User: The target is a DUF2188 domain-containing protein from Bradyrhizobium: MMQQYRAYLVGENGVFRSAEAFEAPSDSSALAFAKQFTRLGKVEVWQLGRKVAVLESEQSRPPEPSRPTLTRQ

The starting antibody Fv, with heavy (HC) and light (LC) chains each numbered sequentially, is: VH: EVQLVQSGAEVKKPGSSVKVSCKASGGTFRDSRISWVRQAPGQGLEWMGVIVVIYEVKDYAQKFQGRVTITADESTSTAYMELSSLRSEDTAVYYCAREDYDDYDYLFDYWGQGTLVTVSS VL: NFMLTQPHSVSESPGKTVTISCTRSSGSITDRDVQWYQQRPGSAPTTVIYRNNERLSGVPDRFSGSIDSSSNSASLTISGLKTEDEADYYCQSGEFFSSYAVFGGGTKLTVL

Predicted structure:
């Protein structure tokens, strides 16, 4: 059963800078999808008035490898 | 190497629905993000929505919200786009496109061949 | 929401250089990477530039991409124009915090 979620990018002062609405079948799927946005900062995931989780900024992790050059055959 | 093969052209009446398929081969379908993009005759490219297959997460352009449904079937490596309440201005070539690399770029590196949908009375 | 505005058409002679602009209406052009696609009549689009200025493998080095923050725009530059470059060109970016892809209106390049 698909459910409506929102991911919010949280600014330094705790104010939401941006929001992304999306559909997901579960909290776990919504959180896994929202993890991609943590490269931009701290993310809160909500369903209506329920705060599902707060995902910490990816900048508190080791740097990821450079993206590979994309190729077409 | 990823390849995307779409279903054949369709002619539809106003008020009906169309469902276009996009079969992927190569790569790992489960790790795909499949977008649908349409192009009306003589017009530009217009993004309709996306499915993130592994999570079954969907997002739609506001213009199509309520009329479009994007789905995926991992067992057949096939994505689908269904557009309902068809109007003449929905006449377009519908493309599926896959992001080859993940989560932030929204780069459409692989495109299906396109499916012409003609809506006429 | 924002728009990406491209000139409707440009033309230039073989061997010359053309630049196709892509201007973002709101927010910063630097918020998200810009891609460029080439589309020949009757065919699906193909990628030529991604991540603002990187060429897809197999794309000639006469194709280049750039960003100008002051004009809030991206540009595709094609030097040494060849007749096979005649096509429609689209820029594409996305919303800062979204899955939305946004395409420019497209530019028809004619090589005379």
């Amino acid at each position: 059963m698909m459910q409506q979620y929102r991911a919010y990018l949280v600014g330094e002062n705790g104010v939401f800078r941006s929001a992304e609405a999306f559909e997901a079948p579960s909290d776990s799927s919504a959180l896994a999808f929202a993890k991609q946005f943590t490269r931009l900062g701290k993310v809160e995931v909500w369903q209506l008035g329920r705060k599902v989780a707060v995902l910490e900024s990816e900048q508190s992790r080791p740097p990821e490898p450079s993206r590979p050059t994309l190729t077409r055959q | 190497e990823v390849q995307l093969v779409q279903s054949g052209a369709e002619v539809k009446k106003p008020g009906s629905s169309v469902k276009v398929s996009c079969k992927a081969s190569g790569g790992t379908f489960r790790d795909s993000r499949i977008s649908w993009v349409r192009q009306a005759p003589g017009q530009g490219l217009e993004w309709m929505g996306v499915i993130v297959v592994i999570y079954e997460v969907k997002d739609y352009a506001q213009k199509f919200q309520g009329r479009v449904t994007i789905t995926a079937d991992e067992s057949t490596s096939t994505a689908y786009m269904e557009l309902s309440s068809l109007r003449s201005e929905d006449t377009a070539v519908y493309y599926c496109a896959r992001e080859d690399y993940d989560d932030y770029d929204y780069l459409f590196d692989y495109w299906g061949q396109g499916t012409l949908v003609t809506v006429s009375s | 929401n924002f728009m990406l505005t491209q000139p409707h058409s440009v033309s230039e002679s073989p061997g010359k250089t053309v630049t196709i602009s892509c201007t973002r209406s709101s927010g910063s052009i630097t918020d998200r990477d810009v891609q460029w696609y080439q589309q020949r009549p009757g065919s699906a689009p193909t990628t030529v530039i991604y991540r603002n200025n990187e060429r897809l493998s197999g794309v000639p080095d006469r194709f280049s991409g750039s960003i100008d923050s002051s004009s809030n725009s991206a540009s595709l530059t094609i030097s040494g124009l060849k007749t096979e470059d005649e096509a429609d060109y689209y820029c594409q970016s996305g919303e800062f915090f979204s899955s939305y892809a946004v395409f420019g209106g497209g530019t028809k390049l004619t090589v005379l």

Advisor: All structures and binding changes here are computed rather than measured, reflecting how a prediction rates each variant's interface.

User: What does HC Y104E do?

Advisor: It comes out behind the start in the prediction. HC Y104, in CDR-H3, only grazes target Q36, R39 and R67. Glutamate might seem suited to those arginines, but the variant cannot be placed reliably, so contacts don't explain the result.

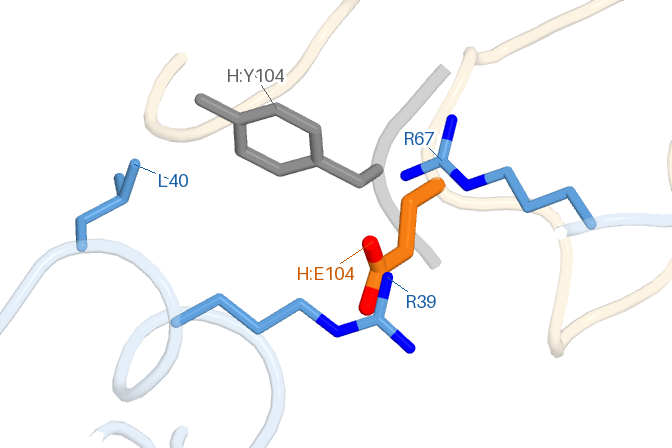
HC Y104E overlaid on the earlier pose, with the old side chain gray, the new one orange, and target R39, L40 and R67 blue. These views use one predicted model apiece and draw its polar contacts as dashes; the text follows the consensus of the predictions, so the two can differ.

User: And HC E56D + HC Y101D + HC D103S?

Advisor: This design comes out behind the start. HC E56 in CDR-H2 rests against target P25, while the CDR-H3 residues have no consistent partner. The new binding geometry is uncertain, and no substitution can be singled out.

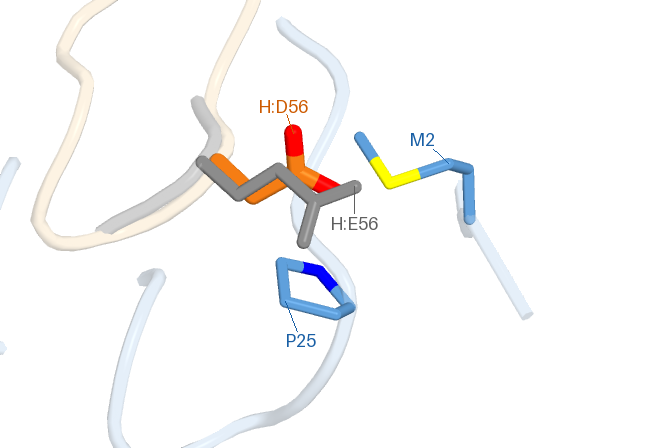
HC E56D overlaid on the earlier pose near target M2 and P25.

User: What about LC S98K?

Advisor: The prediction puts it behind the start. LC S98 in CDR-L3 hydrogen-bonds to target E20. Lysine offers a complementary charge but is much longer, and no dependable pose shows whether it fits here.

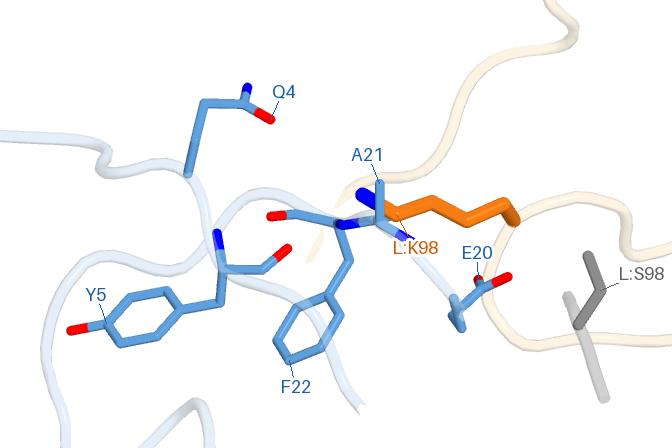
LC S98K overlaid on the earlier pose near target E20, A21 and F22.

User: How does HC V57A fare?

Advisor: It comes out behind the start. HC V57 in CDR-H2 sits against hydrophobic target F22, A24 and F33. Alanine may cover too little of that patch in this background, though its placement is unresolved.

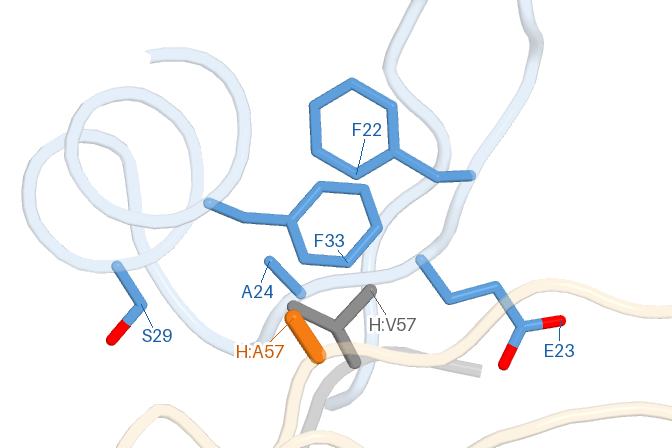
HC V57A beside target F22, A24 and F33.

User: What happens with HC E56H + LC F96G?

Advisor: The pair falls behind the start in the prediction. HC E56 contacts target P25, and LC F96 in CDR-L3 meets target L9 and L40. Glycine removes that hydrophobic ring, a plausible cost, but the new pose is unreliable and either substitution could be responsible.

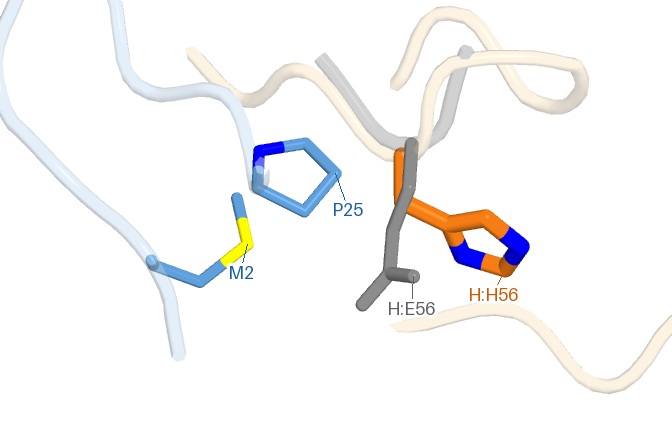
HC E56H overlaid on the earlier pose near target M2 and P25.

User: And HC V57L + LC F96L?

Advisor: They come out behind, leaving the start as the current lead. Both sites stay hydrophobic, so shape may matter against the target patches around F33 and L40. Without a trustworthy pose, that is only an inference.

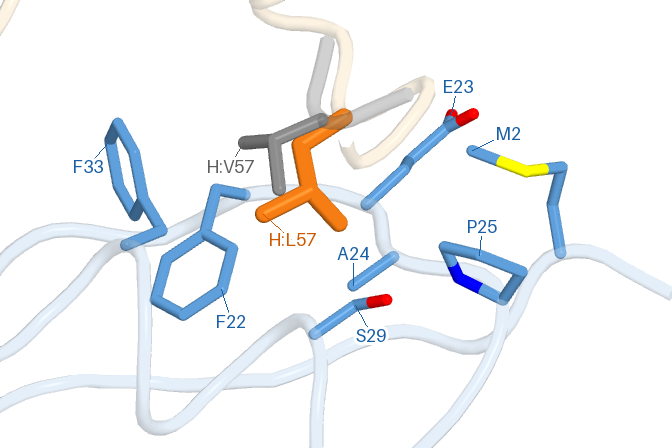
HC V57L overlaid on the earlier pose near target F22, A24 and F33.

User: What about HC L107W + LC D33A?

Advisor: This design comes out ahead in the prediction and becomes the current lead. HC 107 in CDR-H3 trades packing against target L70 for a glancing contact with target R72, and LC 33 in CDR-L1 stops brushing target R67. The binder moves, breaking the HC D105 salt bridge to target R67 and separating LC Y50 from target L70. These losses don't explain the gain.

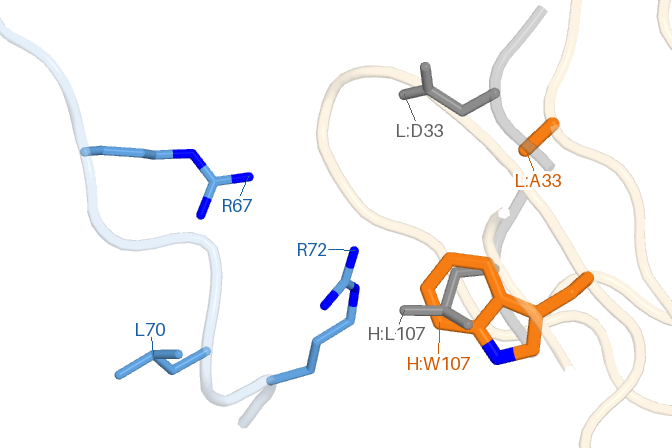
HC L107W + LC D33A with target R67, L70 and R72.

User: On that lead, what does HC V57A + HC E99G do?

Advisor: It comes out ahead, and both substitutions carry forward. HC A57 keeps target F33 but gives up F22 and A24; HC 99 has no stable contact either way. As the binder resettles, HC Y104 meets target Q36 and LC S99 hydrogen-bonds to it, although LC R32 nears the like-charged target R39. Since HC V57A alone falls behind on the start, its effect seems to depend on HC E99G or the preceding substitutions.

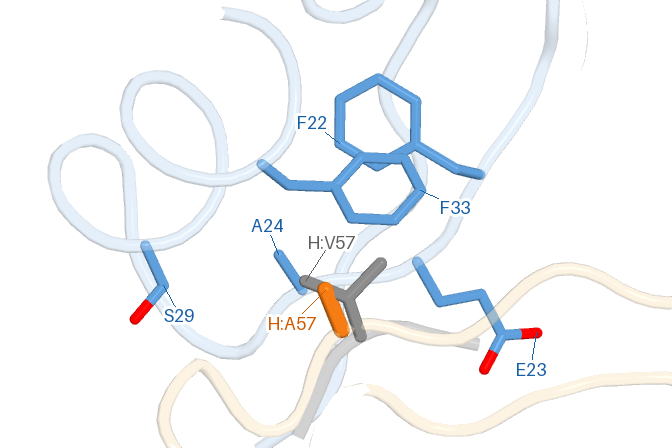
HC V57A with target F22, A24 and F33.

User: How about HC D102Q + LC S99Y?

Advisor: The prediction places it far behind the current lead. LC Y99 keeps the hydrogen bond to target Q36 and adds packing against target F33, Q36 and F37, while HC 102 stays unengaged. The binder repositions, but the contacts give no clear reason for the large drop.

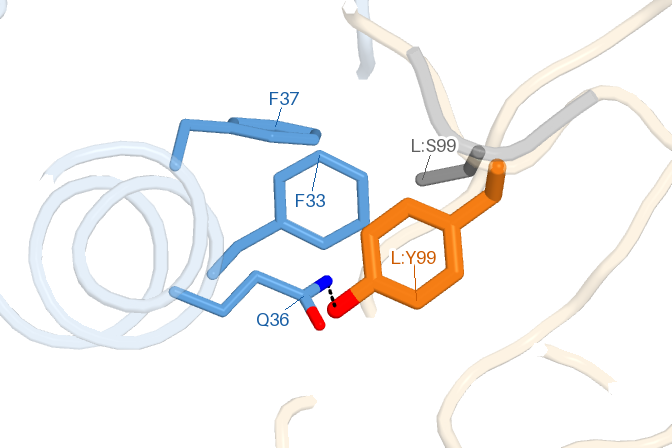
LC S99Y near target F33, Q36 and F37, with the old binder overlaid on the new pose.

User: And HC Y55W + HC K58Y?

Advisor: This pair comes out far behind. In CDR-H2, HC Y55 lies against target A32 and F33, with a backbone hydrogen bond to target S29. HC K58 touches target M2 and pairs backbone to backbone with target E23. Bulkier rings might disrupt this close fit, but the variant's placement is uncertain.

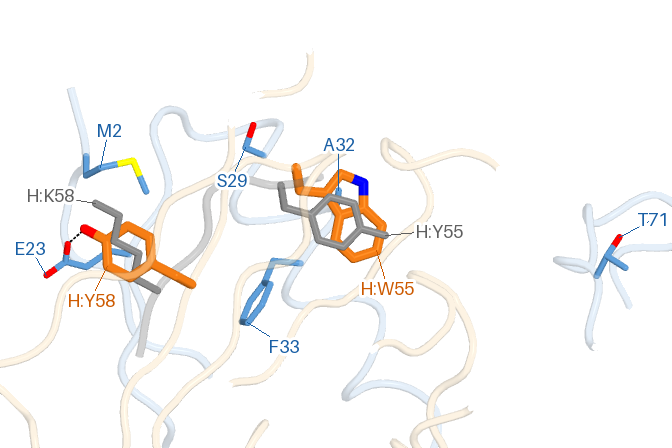
HC Y55W + HC K58Y with target M2, E23, S29, A32 and F33.

User: What does HC W107I do?

Advisor: It comes out about level with the current lead and is not kept. Neither side chain holds a lasting target contact, which fits that result. Elsewhere, LC F96 loses target L9.

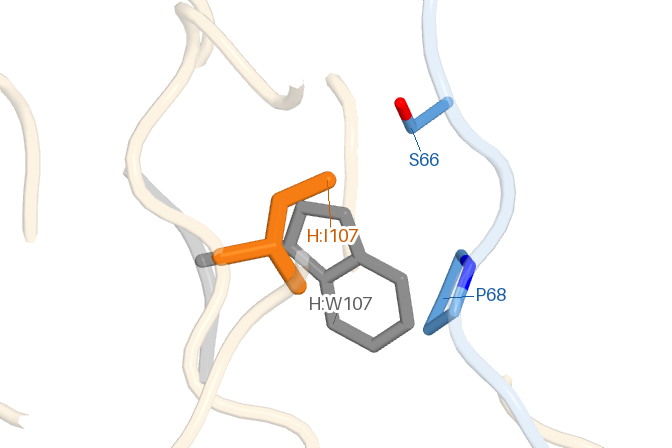
HC W107I near target S66 and P68, with the old binder overlaid on the new pose.

User: What about HC W107I + LC S98K + LC S99N?

Advisor: Together they come out ahead in the prediction, becoming the current lead. In an altered pose, HC I107 reaches target L70, LC K98 lies against target E20 as the serine does, and LC 99 loses its hydrogen bond to target Q36. HC Y55 trades packing against target F33 for S29, HC K58 and D59 settle against target E23 and F22 respectively, and LC R32 leaves target R39. Closer CDR-H2 packing and less repulsion may help, but no single substitution earns the credit.

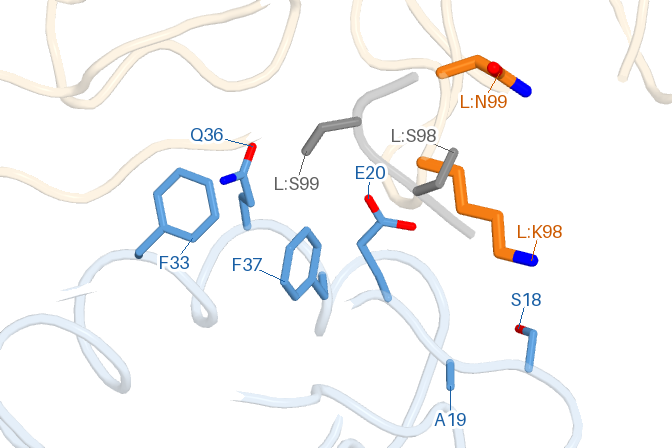
LC S98K + LC S99N with target E20, F33, Q36 and F37.

User: How does HC Y104H fare?

Advisor: It comes out far behind the current lead. Tyrosine spans Q36 and R39 on the target helix, whereas histidine reaches only Q36. HC Y55 also loses packing against target S29, and LC R32 again approaches target R39. The smaller ring may support this pose less well.

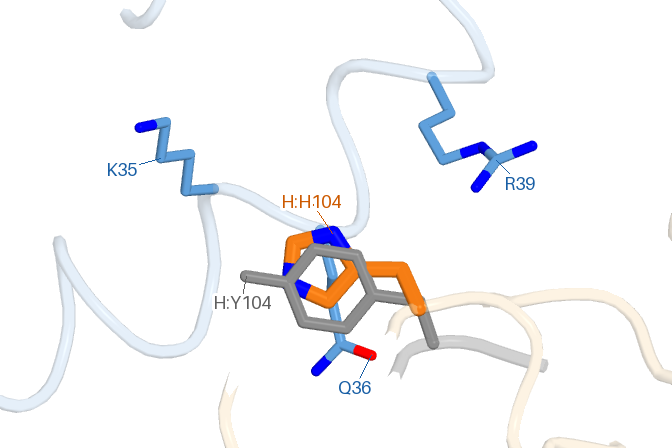
HC Y104H beside target K35, Q36 and R39.

User: And LC A33D?

Advisor: Restoring the aspartate comes out ahead, so this design is now the current lead. Neither residue engages the target consistently. HC E1 gains target Q73, HC R98 moves away from the like-charged target R72, and LC F97 loses target L40. Any benefit appears indirect, perhaps electrostatic.

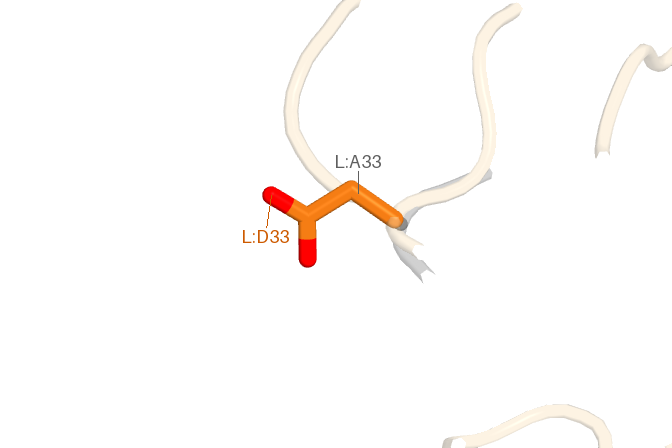
LC A33D, with no target residue close enough to draw.

User: What happens with HC Y104R?

Advisor: It lands behind in the prediction. Like tyrosine in the current lead, arginine contacts target K35 and Q36. It adds a salt bridge to target E58, and HC D105 gains one to target R39, but the new positive charge sits near target K35 and R61. Repulsion or loss of the ring may outweigh the bridges.

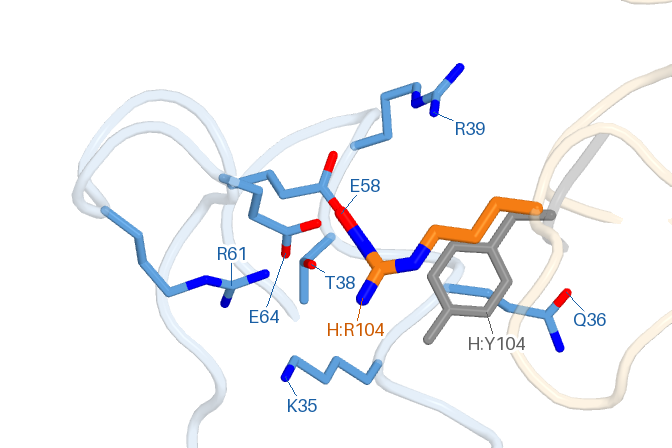
HC Y104R with target K35, Q36, R39, E58 and R61.

User: What about HC D102S + LC Y100S?

Advisor: This design comes out far behind. LC Y100 in CDR-L3 nestles against target F33 and F37, and serine reaches neither, though LC F96 picks up target F37. HC 102 has no regular partner before or after. Lost aromatic packing is a likely cause, but it is not isolated.

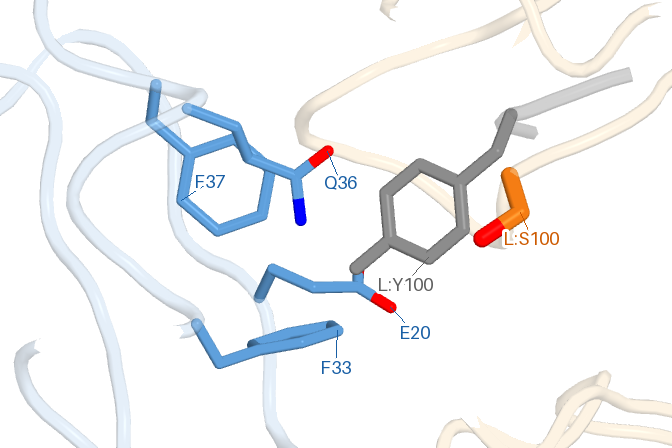
LC Y100S beside target F33, Q36 and F37.

User: And LC R51V + LC Y100S?

Advisor: The prediction leaves it far behind the current lead. In CDR-L2, LC V51 replaces a like-charge approach to target R67 with packing, but forfeits the hydrogen bond to the target P68 backbone. LC S100 again misses target F33 and F37, and HC I107 loses target L70. Any charge relief seems too small to compensate.

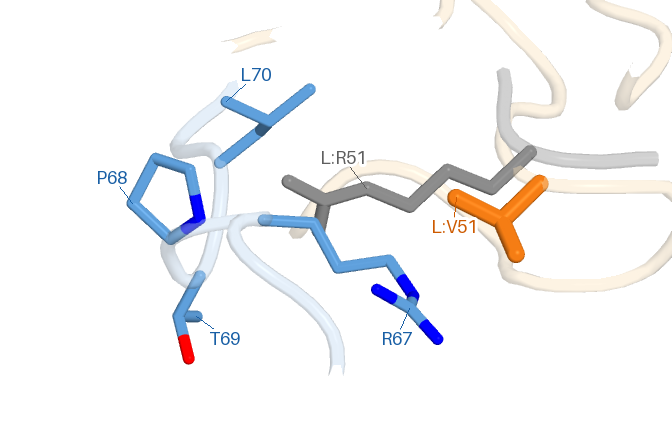
LC R51V with target R67, P68, T69 and L70.

User: How about HC I107V + HC D109L + LC Y100S?

Advisor: It comes out far behind as well. HC V107 retains target L70, and HC L109 skims target T71 where aspartate has no firm contact. LC 100 again loses target F33 and F37. That shared loss points toward LC Y100S, although it never appears alone.

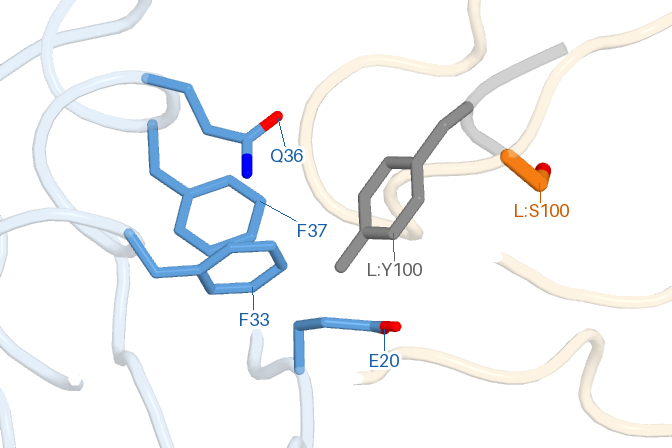
LC Y100S near target E20, F33, Q36 and F37.

User: Which design is best overall?

Advisor: The one carrying HC V57A + HC E99G + HC L107I + LC S98K + LC S99N, which comes out far ahead of the start with a confidently predicted interface. Its sequence is: VH: EVQLVQSGAEVKKPGSSVKVSCKASGGTFRDSRISWVRQAPGQGLEWMGVIVVIYEAKDYAQKFQGRVTITADESTSTAYMELSSLRSEDTAVYYCARGDYDDYDYIFDYWGQGTLVTVSS VL: NFMLTQPHSVSESPGKTVTISCTRSSGSITDRDVQWYQQRPGSAPTTVIYRNNERLSGVPDRFSGSIDSSSNSASLTISGLKTEDEADYYCQSGEFFKNYAVFGGGTKLTVL

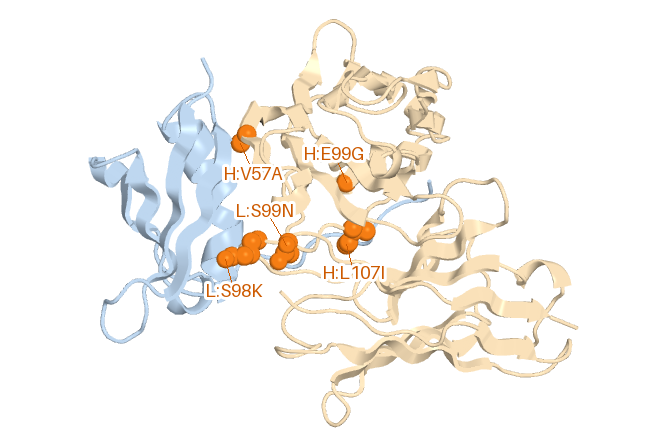
The final complex, with the target pale blue, the binder pale orange and side chains that differ from the start as orange spheres.

User: What does this target want from a binder?

Advisor: The predictions favor aromatic CDR-L3 side chains on the target's hydrophobic face: LC Y100 against target F33 and F37, LC F97 across the target strands around L9 and A19, and LC F96 beside target L40. Along the target helix, they prefer tyrosine at HC 104 to glutamate, histidine or arginine, while HC Y106 hydrogen-bonds to target Q36.

In CDR-H2, they favor keeping HC Y55 and K58, with their backbone hydrogen bonds to target S29 and E23. The target's tail is held by HC I107 and LC Y50 and L56, which offer nonpolar surface to target L70. HC A57 and LC K98 belong to favored combinations, yet each falls behind alone on the start.

The predictions argue against shrinking the interface aromatics, enlarging HC 55 and 58 together, or assuming that an added salt bridge or ring contact improves modelled binding.